# Editing a nanobody against a bacterial YlxP-like protein

The target, a bacterial YlxP-like protein: MVLGVLTVEYRLHGNDSLKGKRRIANSLKQKVRNTFNVAIAEVETEDSLTMLRLAVVSVSNSHQHLQSRLDKCLAMMEAVCPEEMVYSDIEIFAAD

The starting nanobody, numbered sequentially along its chain: EVQLVESGGRLVRTGGSLRLSCAASGRTDEVKVYGWFRQAPGKEREVVAAILARVDLAWHADFVKGRFTISRDNAKNTVYLQMNSLKPEDTAVYYCAAGVKIGGLPVFAYWGQGTQVTVSS

All structures here, and all verdicts on whether binding rises, falls or holds, are computed rather than measured.

## P106W

Does the P106W candidate bind better than the starting design, the first baseline?

Prediction: No, binding declines. In CDR3, tryptophan keeps proline's contacts with target E91, I92 and F93 and adds a backbone hydrogen bond to target A94. However, binder K101 loses its salt bridge to target E91. The large indole may be hard to fit without disturbing its neighbours.

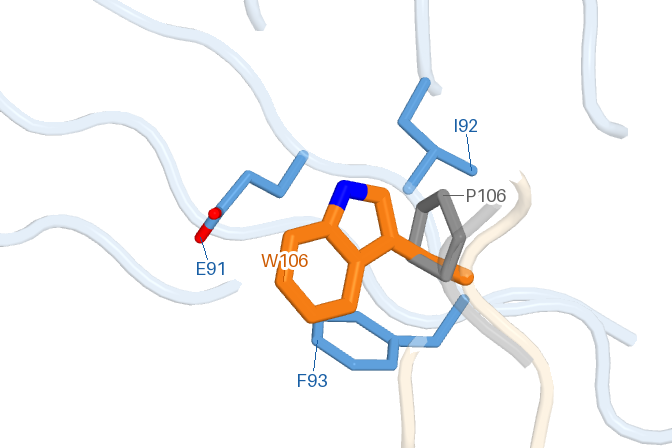
P106W beside target E91, I92 and F93, with the old side chain gray, the new one orange and target residues blue. In every panel, a dashed line is a polar contact in that particular model; a bond that most other predictions lack is treated as absent in the text.

## E30S, V33A, P106Y and V107Q

What is the verdict on E30S, V33A, P106Y and V107Q together?

Prediction: Unfavourable; binding goes down. Shrinking V33 in CDR1 gives up most of its hydrophobic contact with target L3 and F93, a plausible cost. Binder Y106 hydrogen-bonds to target E91, but the salt bridge from binder K101 disappears. Contacts at the other edited positions hardly change, and no single edit can be blamed.

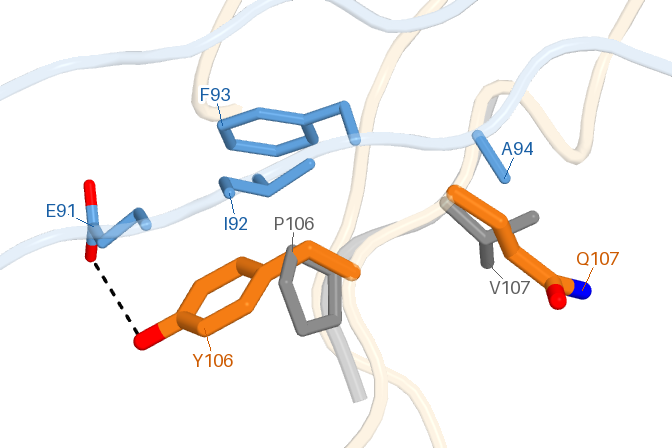
P106Y and V107Q beside target E91, I92, F93 and A94.

## V33I, L57Y, G99D and V107I

Is the combination of V33I, L57Y, G99D and V107I an upgrade over the baseline?

Prediction: No, it's a large downgrade. The candidate cannot be placed reliably, so its contacts are unknown. In the baseline, L57 in CDR2 nestles among target A39, I40, A41, A55 and V57. Tyrosine might crowd that patch, and aspartate at binder position 99 would put a charge beside target F93.

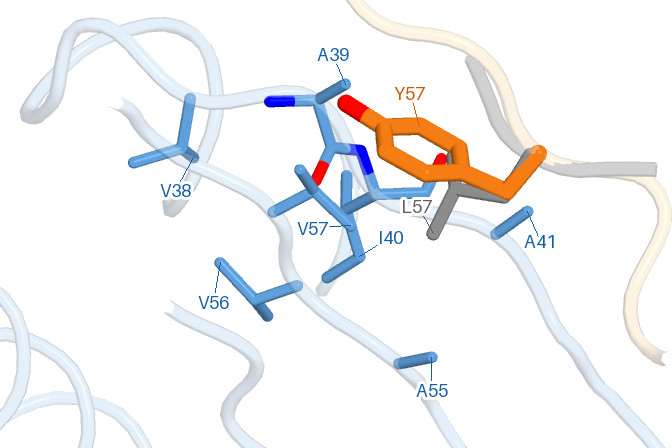
L57Y laid onto the baseline's pose, near target A39, I40, A41, A55 and V57.

## L57D, A58L, G99A and P106S

What is the expected effect of L57D, A58L, G99A and P106S?

Prediction: They are expected to diminish binding sharply, and no dependable complex emerges. L57D is a reasonable suspect, since burying a carboxylate in leucine's nonpolar patch would be costly. The accompanying edits leave the cause open.

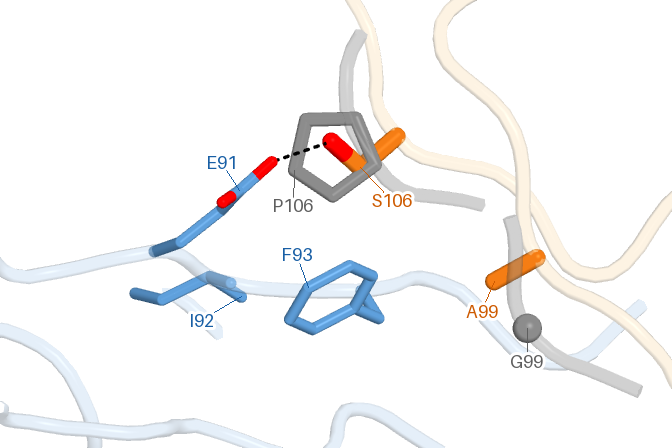
P106S and G99A beside target E91, I92 and F93.

## K32Y, V33A, L105E and V107K

Do K32Y, V33A, L105E and V107K improve on the baseline?

Prediction: No, binding declines steeply, with no trustworthy bound structure. The CDR1 edits alter two side chains that rest against target F93, while the CDR3 edits add charges where there is little contact. Disturbed packing around that target ring is one possible explanation.

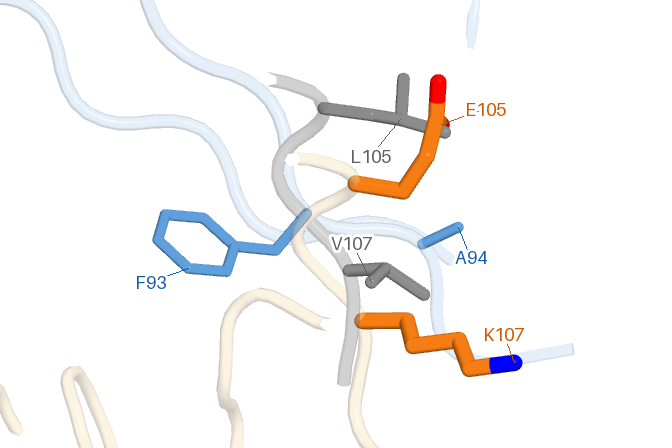
V107K and L105E with target F93 and A94.

## W59Y, K101Y, V107L and F108M

What verdict do W59Y, K101Y, V107L and F108M earn?

Prediction: Neutral; binding is flat. In CDR2, Y59 reaches more of the target than tryptophan does and hydrogen-bonds to target N37. Binder Y101 trades the salt bridge with target E91 for a hydrogen bond, while binder M108 retains phenylalanine's partners, target L3, F93, A94 and A95. Gains and losses may cancel, and the starting design remains the baseline.

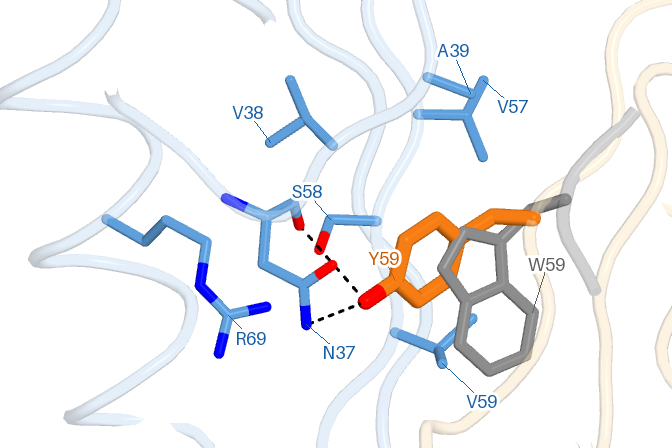
W59Y among target N37, V38, A39, V57, S58 and V59.

## V107Q

Is V107Q alone an upgrade?

Prediction: Yes, it's an upgrade, and this candidate becomes the baseline. Like valine, glutamine at this CDR3 position only grazes target F93 and A94. The new contacts lie elsewhere: binder framework R45 hydrogen-bonds to the backbone of target D96, and binder L52 meets target V5. The benefit may therefore come indirectly, from how the nanobody sits.

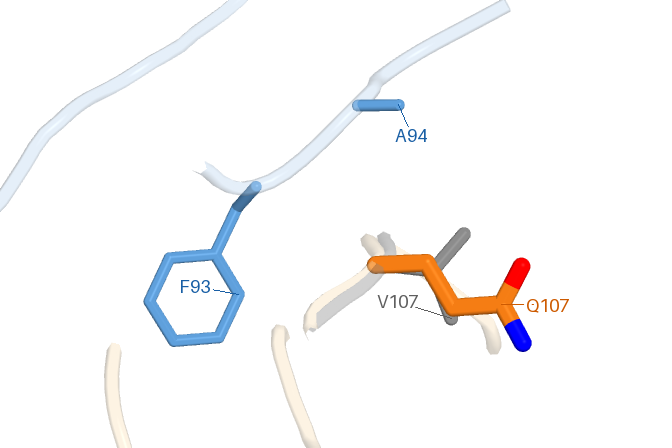
V107Q beside target F93 and A94.

## L52Y, V55M, D56K and F108L

In short, what should L52Y, V55M, D56K and F108L do?

Prediction: They are expected to diminish binding. In CDR2, Y52 loses leucine's contact with target V57, M55 still meets target V43, and K56 has no lasting partner. In CDR3, L108 no longer reaches target A95. The hydrogen bond from binder R45 also goes. Thinner hydrophobic packing may be responsible, though the edits cannot be separated.

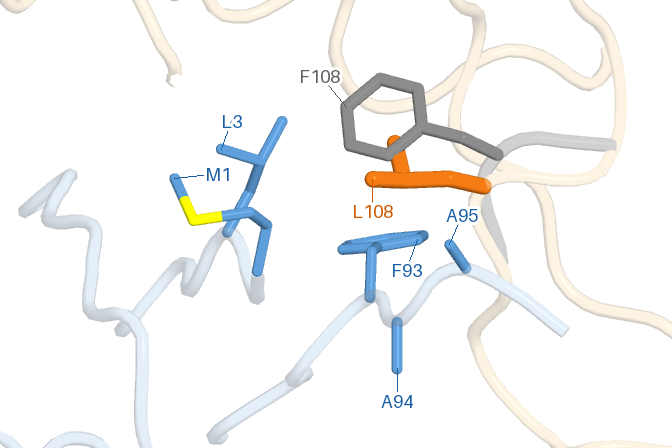
F108L among target M1, L3, F93, A94 and A95.

## P106H

Compared with the baseline, does P106H improve binding?

Prediction: Yes, binding improves, and the edit is carried forward. Histidine gives up contact with target I92 but hydrogen-bonds to target E91. It also forms a backbone hydrogen bond with target A94, which proline does not. Binder K32 replaces K101 as the salt-bridge partner of target E91, while binder R45 loses its hydrogen bond. A modest, polar ring seems to suit this part of the target strand.

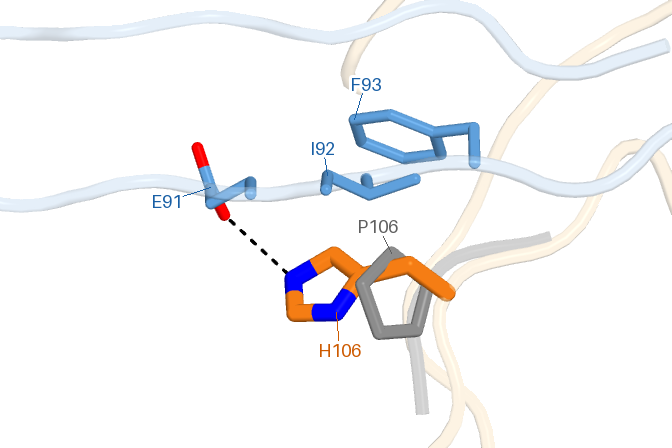
P106H beside target E91, I92 and F93.

## K101I

What is the verdict on K101I?

Prediction: Neutral; binding is flat, so the baseline keeps lysine. This CDR3 residue now has no stable contact to lose, and isoleucine only brushes target E91. The salt bridge from binder K32 to target E91 disappears without an evident cost, suggesting that it is not decisive.

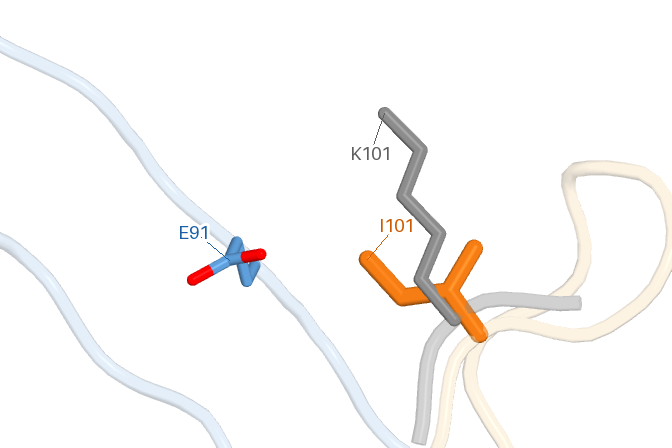
K101I beside target E91.

## H106Y

Is H106Y an upgrade over the baseline?

Prediction: No, it's a sideways move, and histidine stays. Tyrosine preserves the packing against target E91 and F93 and the backbone bond to target A94, but lacks the hydrogen bond to target E91. The shared contacts probably matter more than that one bond.

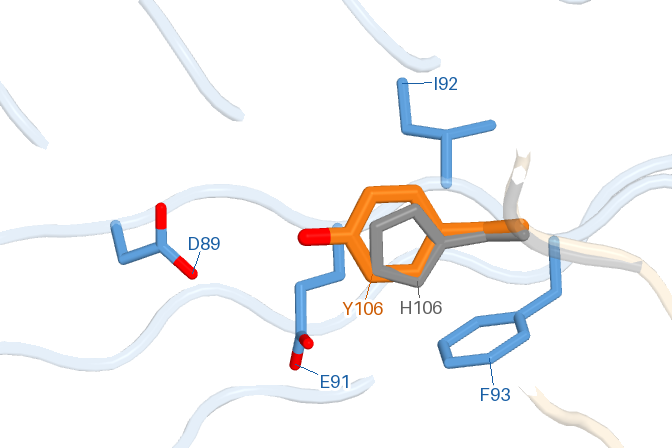
H106Y beside target D89, E91, I92 and F93.

## Q107D

What effect is expected from Q107D?

Prediction: It is expected to diminish binding. Both side chains skim target F93 and A94, and aspartate also skims target A95, so the contacts do not explain the drop. A negative charge may be unwelcome along a target segment that carries E91 and D96.

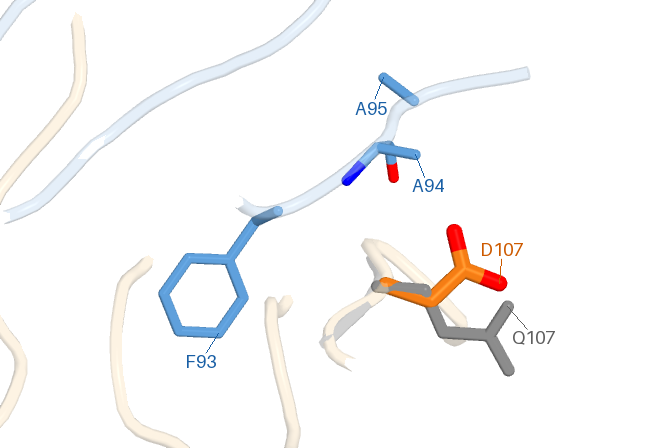
Q107D beside target F93, A94 and A95.

## E30S, K32R, G99A and K101I

Does the candidate with E30S, K32R, G99A and K101I bind better than the baseline?

Prediction: Yes, binding improves, and all four edits join the baseline. Binder R32 keeps lysine's salt bridge to target E91 and its contact with target F93. In CDR3, A99 sets a methyl group against that ring, which glycine scarcely reaches, and I101 lightly touches it. Binder S30 stays off the interface, while binder W59 gains target A39. A snugger enclosure of target F93 may help, but the credit belongs to the group.

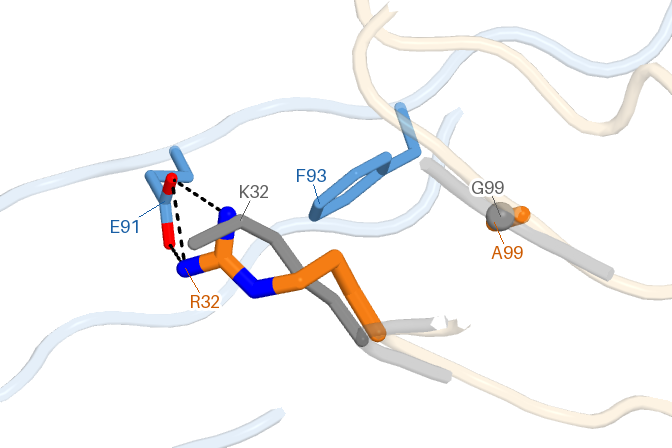
K32R and G99A beside target E91 and F93.

## L57Y

What verdict does L57Y earn by itself?

Prediction: Strongly unfavourable; binding goes far down. Tyrosine adds a hydrogen bond to the backbone of target I40 but loses leucine's contacts with target A55 and V56. Binder W59 also parts from target A39, and binder F108 from target L3. The longer, polar-tipped ring probably fits this hydrophobic patch poorly and unsettles the wider interface.

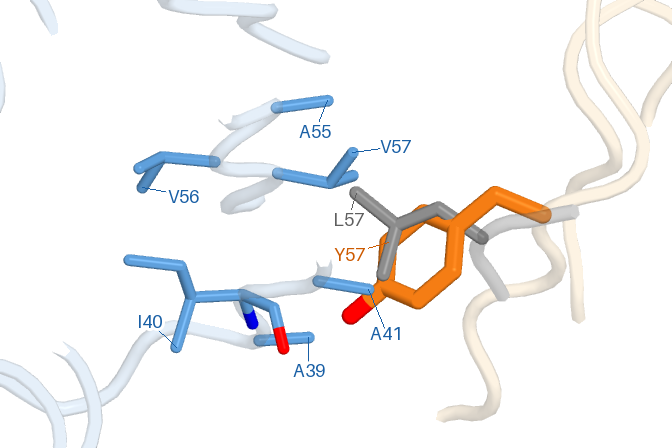
L57Y among target A39, I40, A41, A55, V56 and V57.

## I101K

Is I101K, which restores the original lysine, an upgrade?

Prediction: No, it's a downgrade. Isoleucine's light contacts with target E91 and F93 vanish, and binder W59 loses target A39. Isoleucine thus appears useful here despite being neutral earlier, perhaps because binder R32 and A99 change its surroundings.

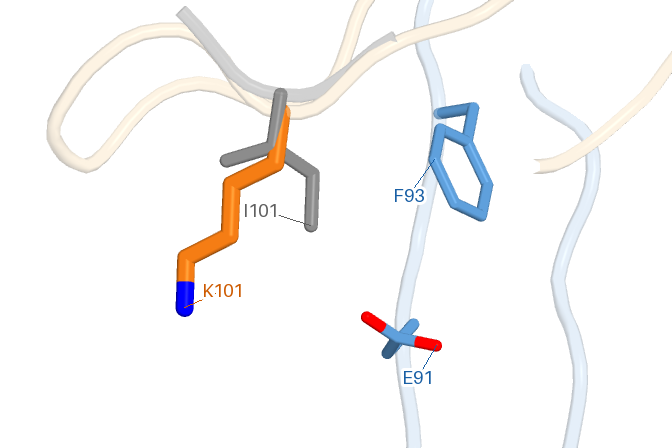
I101K with target E91 and F93.

## L52W

What is the expected effect of L52W?

Prediction: It is expected to diminish binding greatly, and the modelled complex becomes unreliable. In the baseline, this CDR2 leucine lies against target V5 and V57. Tryptophan is also hydrophobic, so its size and rigid shape are the likelier problem.

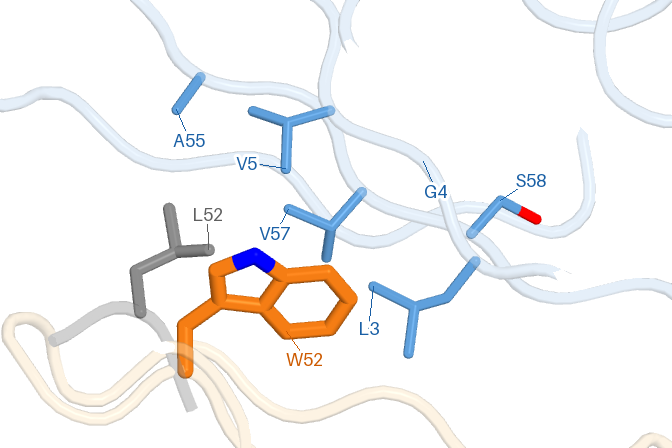
L52W near target L3, V5, A55 and V57.

## A58L

Does A58L improve binding over the baseline?

Prediction: No, binding declines. Either residue at this CDR2 position makes only glancing contact with target A39, but the neighbouring binder W59 loses its hold there. The extra bulk may shift this stretch of the nanobody without adding useful packing.

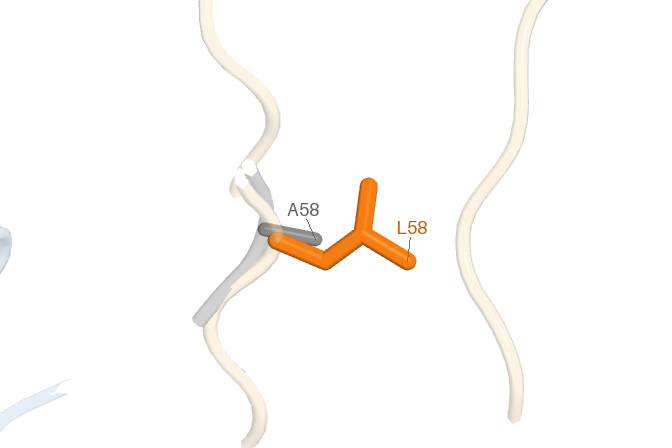
A58L, with no target residue close enough to be drawn.

## L52I, D56R, A58L and H106Y

What is the verdict on L52I, D56R, A58L and H106Y?

Prediction: Very unfavourable; binding falls sharply, and no credible docking remains. Separately, A58L is harmful and H106Y is neutral on an earlier baseline. L52I changes the shape facing target V5 and V57, and D56R reverses a charge near target A41. The CDR2 edits are therefore the likelier cause.

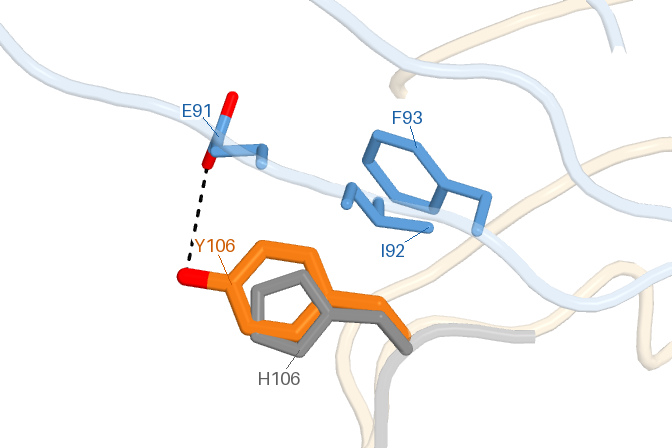
H106Y beside target E91, I92 and F93.

## Which design comes out best?

The best design carries E30S, K32R, G99A, K101I, P106H and V107Q. It is predicted to bind far better than the start, with a confidently modelled interface.

Its sequence: EVQLVESGGRLVRTGGSLRLSCAASGRTDSVRVYGWFRQAPGKEREVVAAILARVDLAWHADFVKGRFTISRDNAKNTVYLQMNSLKPEDTAVYYCAAAVIIGGLHQFAYWGQGTQVTVSS

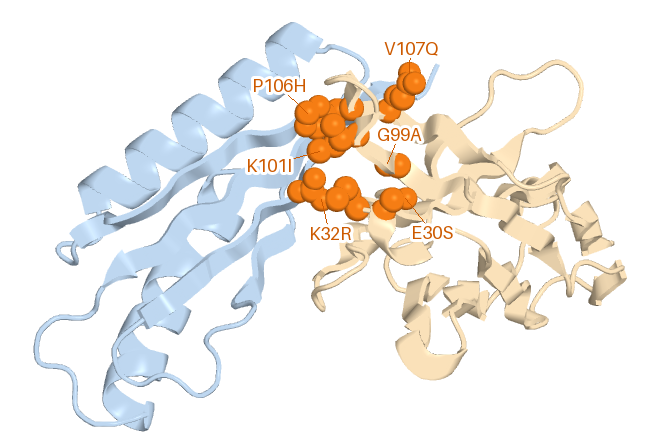
The whole final complex, with the target pale blue, the binder pale orange and side chains that differ from the start as orange spheres.

## What does this target want from a binder?

The predictions favor closely fitted hydrophobic side chains against the target's strands. Binder L57 covers the patch around target A39, A41 and V57, while binder L52 meets target V5 and V57, and leucine fares best of the residues tried at both positions. Binder V55 and W59 extend this surface, and framework F37 and V47 cover target M1.

Around target F93, the predictions favor packing from binder V33, A99 and F108, lightly supported by I101, with R32 pairing with target E91. Binder position 106 suits histidine or tyrosine, whose backbone joins that of F108 in bonding to target A94. Neutral, polar glutamine is preferred at binder position 107 despite making little contact.

They disfavor tryptophan at binder positions 52 and 106, tyrosine at 57, leucine at 58 and aspartate at 107. Shrinking binder V33 or putting a charge at 57 also looks risky, though that evidence comes only from combined edits. On this surface, an extra hydrogen bond is not predicted to make up for a poor hydrophobic fit.